Designing a minibinder against a Deinococcus chalcone isomerase domain-containing protein

Target sequence: MRNLLFTAALLLATSASAGSTPIRELMQGSGGQVRLDNNMLMVGKRTSAGKDMTMGVAYYSNVKAGRLDEIYLLTFRSSLSAAELDLLGDNVARIAKTCFNLSADRKSDIKSFLRVYNDLGPTVKATSFGPMKLVFDRGYTESGPYTAVRMSRYGTPGVAPWVNYCVK

Starting binder, 66 residues: MKSYTLTVFFKKKDDDGDDEDNEIVFLFDGDDDDLPDLVSKLFFFLFLILRHILVGPFVIKISFSS

Structure prediction before any mutation:
């Protein structure tokens, strides 16, 4: 009886989301209605205001390992509405938890950071949330405006303490 | 409507100084008619925003799925 309880507690501790998640599956499971818009793969997410938002996904990895070192969410927008920003923040928080081992408790801090910089013109601003670095990047190219976020952290994906990571 | 993957392949030194294959991958869906405009947008994004990763020569490959 006591050994079963210790085993169950140990299994619950060891069954916490350790391991890999394919990035396409993570983004497909992010809620909302899936739509294609502006030829960017993503989840066309319906905002709380009833409008669709499309975010592109990009990542950086070592080819052999196939584990994602950095993940980017891309829009070709010069500004996001409050509802669009809220949706962006939800997706950053999910990626941060699943791919970078960030606590889900950080979602509100992430959204506050994004709100501050979404109210500004072109800027590049970085901050850290525990082990994760988040960069807000807004500007222009010859092809038009963009607003993007970049997520990365120190360490190697799959090597403790970075035990939960995403793959291609 | 098709799924596209734009992949940038390049070499990066590991801790032992050996070259390792690395990649930046963009995932997108679209029509063939929109592809040149989208590639142009991603090209500028790559060089203006992600240049901190790209060192040395690289190869770009566009892959399709039906």
């Amino acid at each position: 009886m006591r050994n079963l309880l210790f085993t169950a507690a140990l299994l619950l501790a060891t069954s916490a989301s350790a391991g890999s998640t394919p990035i396409r599956e993570l983004m497909q499971g992010s809620g909302g209605q899936v739509r294609l818009d502006n030829n960017m793969l993503m989840v066309g997410k319906r905002t709380s205001a009833g409008k669709d938002m499309t975010m592109g996904v990009a990542y950086y990895s070592n080819v052999k390992a196939g584990r994602l070192d950095e993940i980017y969410l891309l829009t070709f927008r010069s500004s996001l509405s409050a509802a669009e920003l809220d949706l962006l923040g939800d997706n950053v928080a999910r990626i941060a938890k699943t791919c970078f081992n960030l606590s889900a408790d950080r979602k509100s801090d992430i959204k506050s950071f994004l709100r501050v910089y979404n109210d500004l013109g072109p800027t590049v601003k970085a901050t850290s949330f525990g082990p994760m670095k988040l960069v807000f990047d807004r500007g222009y190219t010859e092809s038009g405006p963009y607003t993007a976020v970049r997520m990365s952290r120190y360490g190697t994906p799959g090597v403790a303490p970075w035990v939960n990571y995403c793959v291609k | 409507m098709k799924s596209y993957t734009l992949t940038v392949f390049f070499k990066k030194k590991d801790d032992d100084g050996d070259d390792e294959d690395n990649e930046i991958v963009f995932l997108f869906d679209g029509d063939d008619d929109d592809l040149p405009d989208l590639v142009s947008k991603l090209f500028f994004f790559l060089f203006l925003i992600l240049r901190h990763i790209l060192v040395g020569p690289f190869v770009i490959k566009i892959s399709f799925s039906s």

The site is centred on a target sheet. The binder's second strand pairs with target Val57, Tyr59, Ser61 and Val63, while its helix lies across target Tyr72, Leu74, Phe76 and Tyr146, beside the loop from Thr141 to Ser143. Target Arg24, Glu70, Glu142, Arg150 and Lys168 supply charges. All structures and outcomes here are computed, and none has been checked by experiment.

Each trial makes substitutions in the binder and is compared with the baseline, the best design so far.

Trial 1. What happens on changing phenylalanine 47 to arginine, histidine 52 to arginine and phenylalanine 64 to leucine? Neither phenylalanine has a steady contact; His52, in the helix, hydrogen-bonds to target Glu70 and Arg150.

Result: The modelled interface improves greatly, and this becomes the baseline. In a shifted pose, Arg47 forms a salt bridge with target Glu142. Arg52 forms another with target Glu70 and hydrogen-bonds to target Tyr72, though it rests against the like-charged Arg150. Leu64 makes no lasting contact. The salt bridges probably contribute, but no substitution is tested alone.

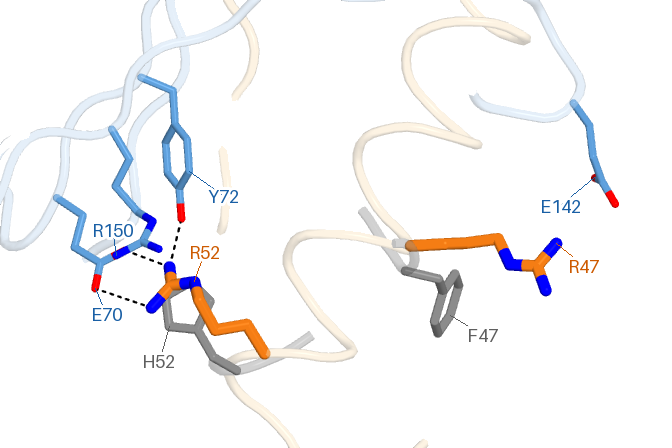
Histidine 52 to arginine and phenylalanine 47 to arginine, with old side chains gray, new ones orange, and target Glu70, Tyr72, Glu142 and Arg150 blue. Only one of the repeated predictions is pictured each time, with dashes for its possible hydrogen bonds; the text counts only contacts that most of the models share.

Trial 2. How does the design respond to glutamate 23 to asparagine and arginine 52 to glutamine? Glu23 pairs with target Ser61 and forms a salt bridge with target Lys168; Arg52 engages target Glu70 and Tyr72.

Result: Predicted binding is sharply reduced, and the baseline stands. No reliable placement of the binder emerges. Neutral amides cannot form either salt bridge, a plausible cause.

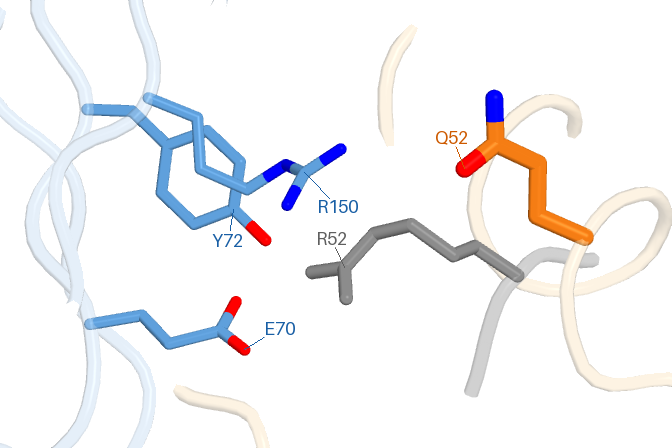
Arginine 52 to glutamine, overlaid on the baseline pose near target Glu70, Tyr72 and Arg150.

Trial 3. What about leucine 27 to asparagine and aspartate 31 to glutamate? Leu27, in the paired strand, lies against target Arg24 and Val57; Asp31, in a loop, forms a salt bridge with target Lys45.

Result: The pair is computed to be highly unfavorable and is dropped. The binding position is uncertain. Glutamate keeps the charge, so suspicion falls on asparagine, which is polar and generally less suited to strands.

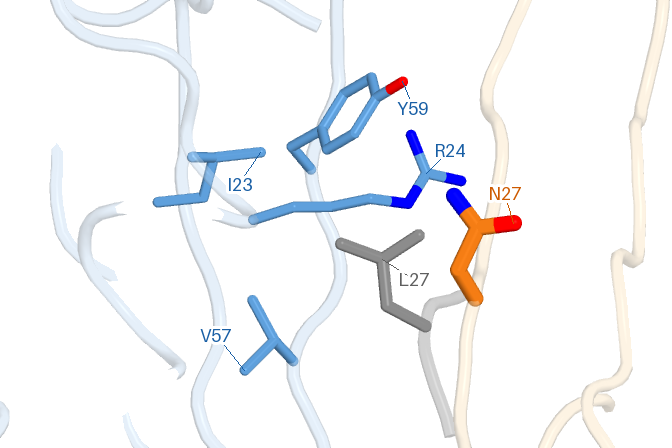
Leucine 27 to asparagine, overlaid on the baseline pose near target Arg24, Val57 and Tyr59.

Trial 4. What comes of glycine 30 to threonine and phenylalanine 43 to leucine? Gly30, in the second strand, and Phe43, in the helix, have no consistent target partner.

Result: This is expected to help, and both substitutions enter the baseline. Thr30 rests on target Asn39, while Leu43 has no steady partner. Threonine favors strands and leucine favors helices, so the benefit may lie partly in the binder's own fold.

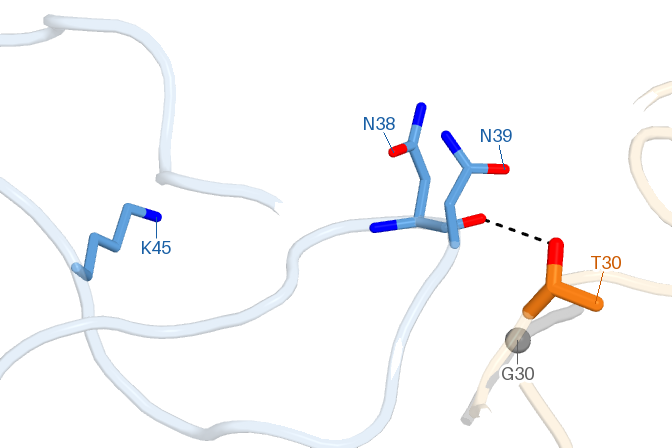
Glycine 30 to threonine, with target Asn38, Asn39 and Lys45.

Trial 5. Suppose we change methionine 1 to glutamate, aspartate 21 to glutamate and phenylalanine 45 to histidine? Met1 has no stable contact, Asp21 pairs with target Val63, and Phe45 nestles among target Tyr72, Leu74, Tyr146 and Ala148.

Result: The modelled interface deteriorates severely, so the baseline is kept. The binder cannot be placed with confidence. A smaller, polar histidine may suit that hydrophobic patch poorly.

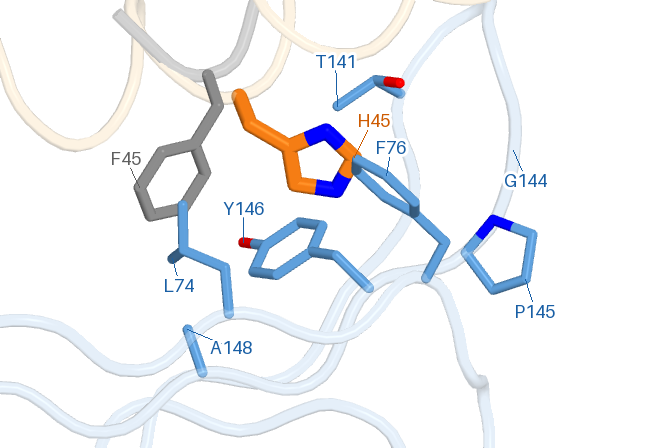
Phenylalanine 45 to histidine, with target Leu74, Phe76, Tyr146 and Ala148.

Trial 6. What follows from phenylalanine 9 to arginine and valine 55 to proline? Neither Phe9, in the first strand, nor Val55, in a loop, touches the target consistently.

Result: Predicted binding is improved, and both carry forward. Arg9 lies against target Val63, although close to the positive Lys168, and Pro55 has no regular contact. Added packing or a stiffer loop could be responsible; the contacts do not settle it.

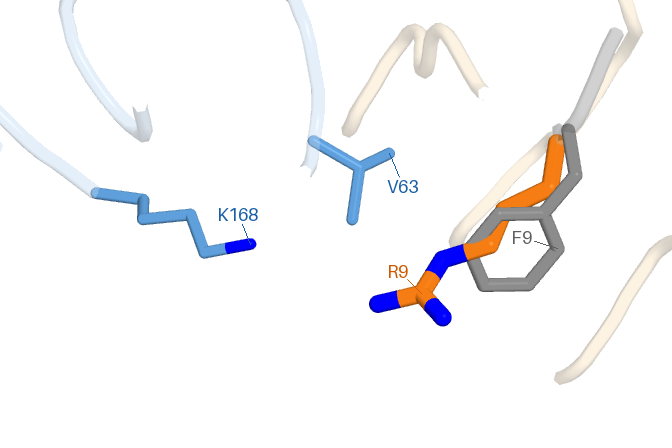
Phenylalanine 9 to arginine, with target Val63 and Lys168.

Trial 7. How do leucine 27 to isoleucine, leucine 42 to phenylalanine and arginine 52 to histidine fare? Leu27 touches target Arg24 and pairs with Val57, Leu42 meets target Phe76, and Arg52 reaches target Glu70 and Tyr72.

Result: They are expected to hurt badly and are discarded. No dependable pose is found. Histidine probably gives up the salt bridge, but the starting design docked with it, so the reshaped hydrophobic side chains may matter too.

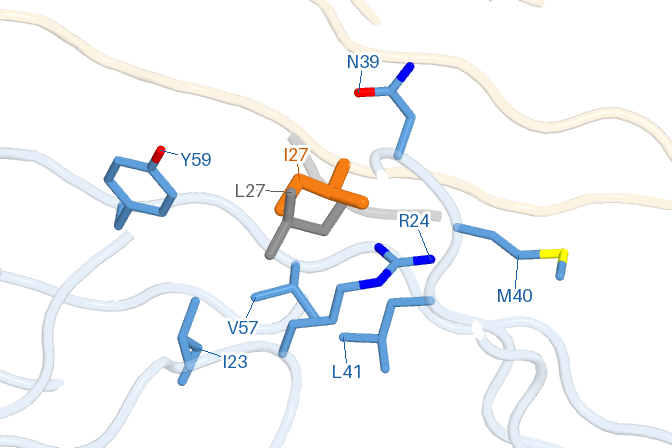
Leucine 27 to isoleucine, with target Arg24, Leu41, Val57 and Tyr59.

Trial 8. What is the effect of aspartate 34 to glutamine and isoleucine 53 to serine? In the helix, Asp34 grazes target Gly44 and Lys45, and Ile53 rests on target Tyr60.

Result: Predicted binding is much reduced, leaving the baseline in place. Neither new residue holds a contact, and binder Asn22 loses its hydrogen bond to target Tyr60. Serine is probably too small and polar to cover that ring, and glutamine removes a negative charge near the target's lysine.

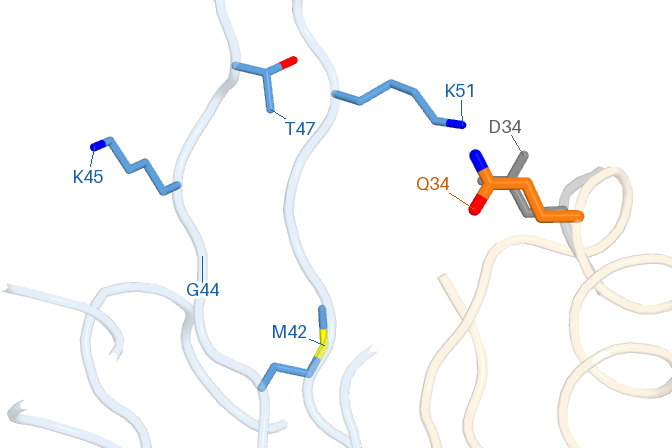
Aspartate 34 to glutamine, with target Met42, Gly44 and Lys45.

Trial 9. And serine 3 to threonine, aspartate 37 to glutamate and leucine 42 to tyrosine? Of the three, only Leu42 has a steady partner, target Phe76.

Result: The combination is computed to be strongly unfavorable and is set aside. Thr3 brushes target Arg24, Glu37 finds no partner, and Tyr42 reaches target Met40, Leu74 and Phe76. Yet binder Leu38 loses target Phe76, and binder Leu27 loses target Arg24. The larger ring may gain its contacts at other residues' expense.

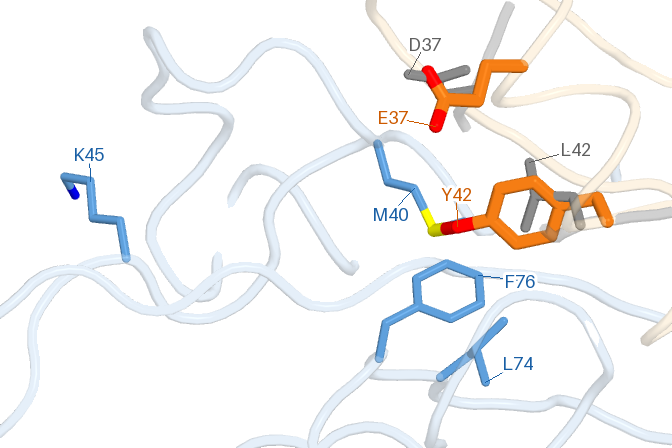
Leucine 42 to tyrosine and aspartate 37 to glutamate, with target Met40, Lys45, Leu74 and Phe76.

Trial 10. What if we change glutamate 20 to aspartate, isoleucine 24 to alanine and isoleucine 49 to valine? Glu20 hydrogen-bonds to target Asn62, while Ile24 and Ile49 lie on target Tyr60 and Tyr72, respectively.

Result: The modelled interface deteriorates markedly, and none is retained. The docking is uncertain. All three side chains are shorter and may fall short of their partners.

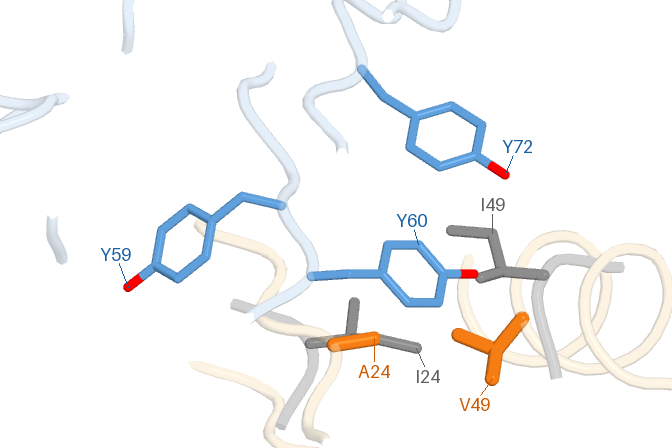
Isoleucine 24 to alanine and isoleucine 49 to valine, with target Tyr59, Tyr60 and Tyr72.

Trial 11. Where do valine 25 to aspartate and threonine 30 to glycine lead? Val25 meets target Tyr59 through both backbone and side chain; Thr30 by now only skims target Val43.

Result: Predicted binding is greatly reduced, with no trustworthy pose, and the baseline stays. Aspartate and glycine are both poor strand formers, so the pairing with the target's sheet may be undermined.

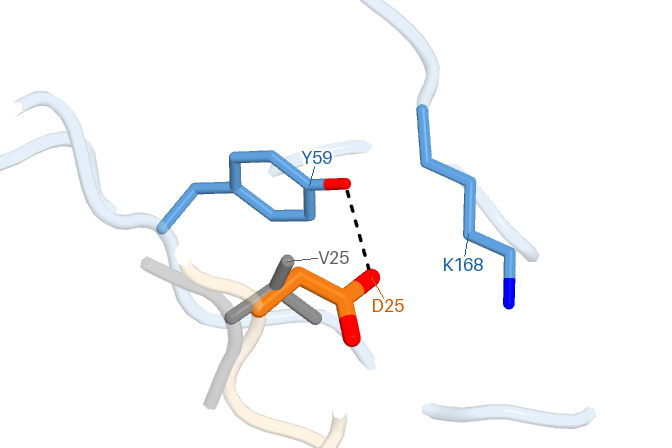
Valine 25 to aspartate, with target Tyr59 and Lys168.

Trial 12. What do isoleucine 49 to phenylalanine and arginine 52 to lysine do? Both original residues contact target Tyr72, and Arg52 also has its salt bridge with target Glu70.

Result: They are expected to hurt considerably and are not adopted. The pose moves. Phe49 still touches target Tyr72 and Lys52 keeps the salt bridge, but the hydrogen bond to Tyr72 disappears, as does binder Ile24's contact with target Tyr60. Positive charge alone may be insufficient at 52, or the new ring may displace the helix.

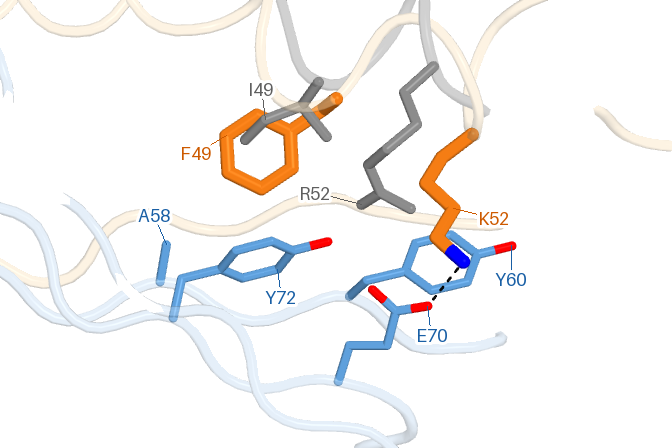
Arginine 52 to lysine and isoleucine 49 to phenylalanine, with the earlier binder overlaid on the new pose, near target Tyr60, Glu70 and Tyr72.

Trial 13. What should we expect from arginine 9 to proline, leucine 27 to aspartate and phenylalanine 44 to leucine? Arg9 touches target Val63, Leu27 meets target Arg24 and Val57, and Phe44 covers the target loop from Thr141 to Ser143.

Result: The set is computed to be very unfavorable, and the baseline remains. Asp27 keeps its backbone pairing and gains a salt bridge with target Arg24, Leu44 retains the loop contacts, and Pro9 loses touch with the target. Proline may disrupt the first strand, and a salt bridge need not compensate for a lost hydrophobic side chain.

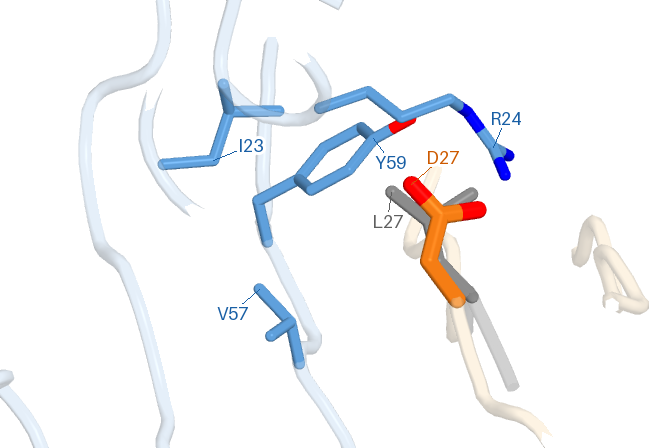
Leucine 27 to aspartate, with target Arg24, Val57 and Tyr59.

Trial 14. How about threonine 30 to tryptophan and arginine 52 to glutamate? Thr30 lightly contacts target Val43; Arg52 sits between target Glu70 and Arg150 and bonds to Tyr72.

Result: The modelled interface deteriorates substantially, so neither is kept. In an altered pose, Trp30 just reaches target Asn38. Glu52 forms a salt bridge with target Arg150, but approaches the negative Asp137 and gives up Glu70 and Tyr72. Reversing the charge seems to exchange one repulsion for another.

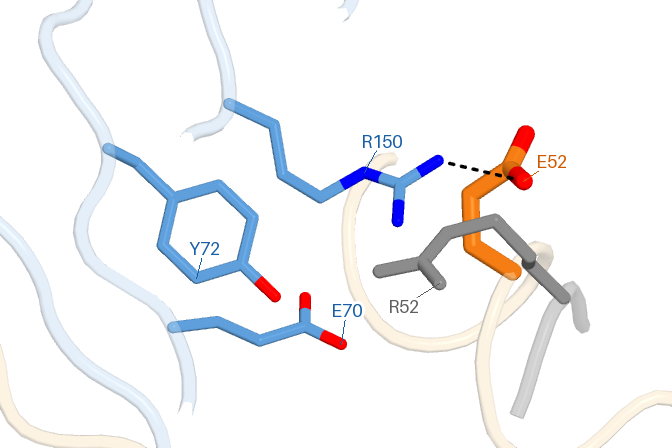
Arginine 52 to glutamate, with target Glu70, Tyr72 and Arg150.

Trial 15. What happens with glutamate 23 to leucine, leucine 27 to isoleucine and phenylalanine 45 to alanine? Glu23 engages target Ser61, Val63 and Lys168, Leu27 meets target Arg24 and Val57, and Phe45 lies on target Leu74, Tyr146 and Ala148.

Result: Predicted binding is steeply reduced, and the baseline holds. No convincing placement appears. Removing both a salt bridge and a large hydrophobic anchor is a likely cause.

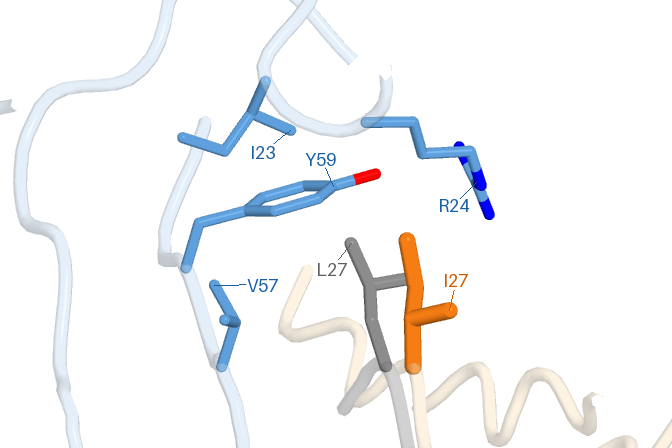
Leucine 27 to isoleucine, overlaid on the baseline pose near target Arg24, Val57 and Tyr59.

Trial 16. What if we change valine 25 to tryptophan, leucine 27 to tryptophan and isoleucine 49 to tryptophan? Val25 lies on target Tyr59, Leu27 on target Arg24, and Ile49 on target Tyr72.

Result: This is expected to hurt severely and is passed over. The binder has no well-defined position, perhaps because such large rings crowd the closely fitted strand and helix.

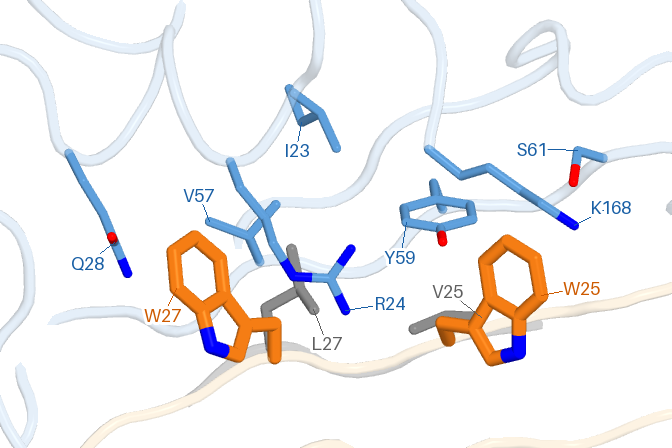
Valine 25 to tryptophan and leucine 27 to tryptophan, overlaid on the baseline pose near target Arg24, Val57, Tyr59 and Ser61.

Trial 17. What comes of threonine 30 to isoleucine and phenylalanine 44 to asparagine? Thr30 grazes target Val43, and Phe44 spans target Thr141, Glu142 and Ser143.

Result: The pair is computed to be highly unfavorable and is not carried forward. Ile30 has no steady contact, while Asn44 touches target Thr141 and hydrogen-bonds to Ser143. The pose shifts, and binder Arg52 trades target Glu70 and Tyr72 for Asp137 and Tyr146. The broad phenylalanine ring may help position the helix.

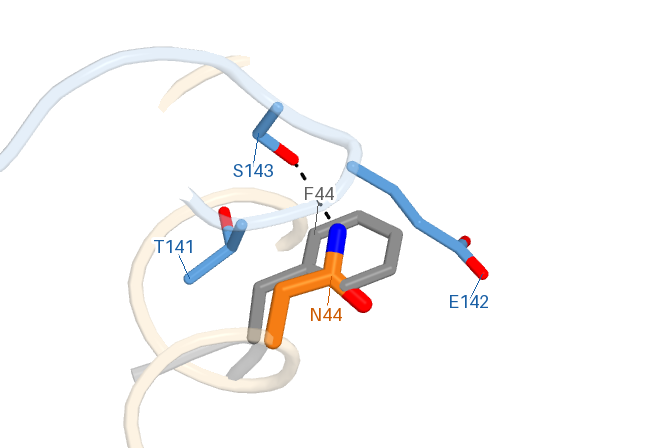
Phenylalanine 44 to asparagine, with target Thr141, Glu142 and Ser143.

The best design overall comes from trial 6 and includes the substitutions of trials 1 and 4. Its modelled interface is confident and greatly improved over the start.

Final sequence: MKSYTLTVRFKKKDDDGDDEDNEIVFLFDTDDDDLPDLVSKLLFFLRLILRRILPGPFVIKISLSS

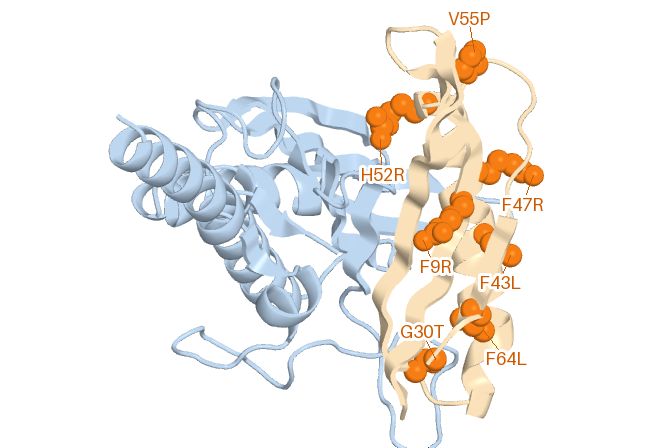
The final complex, with the target pale blue, the binder pale orange, and side chains that differ from the start as orange spheres.

What does this target want? Because substitutions always came in groups, preferences at single positions remain inferences. The predictions favor a binder strand whose backbone pairs with the target's sheet at positions 21, 23, 25 and 27. Along it they favor Glu23 facing target Lys168, and medium-sized hydrophobic side chains at Ile24, Val25 and Leu27 against target Tyr60, Tyr59 and Arg24.

In the helix, they favor Leu38 and Leu42 on target Phe76, aromatic Phe44 on the Thr141 loop, and aromatic Phe45 over target Leu74, Tyr146 and Ala148, with Ile49 and Ile53 covering target Tyr72 and Tyr60. Arg47 supplies a positive partner for target Glu142, and Arg52 offers both charge for target Glu70 and a hydrogen bond to Tyr72.

The predictions argue against shrinking the hydrophobic anchors or making them polar, putting bulky rings in place of the aliphatic contacts, and placing poor strand formers in the sheet. Even a new salt bridge or extra packing can accompany a poorer modelled interface when the existing fit is disturbed.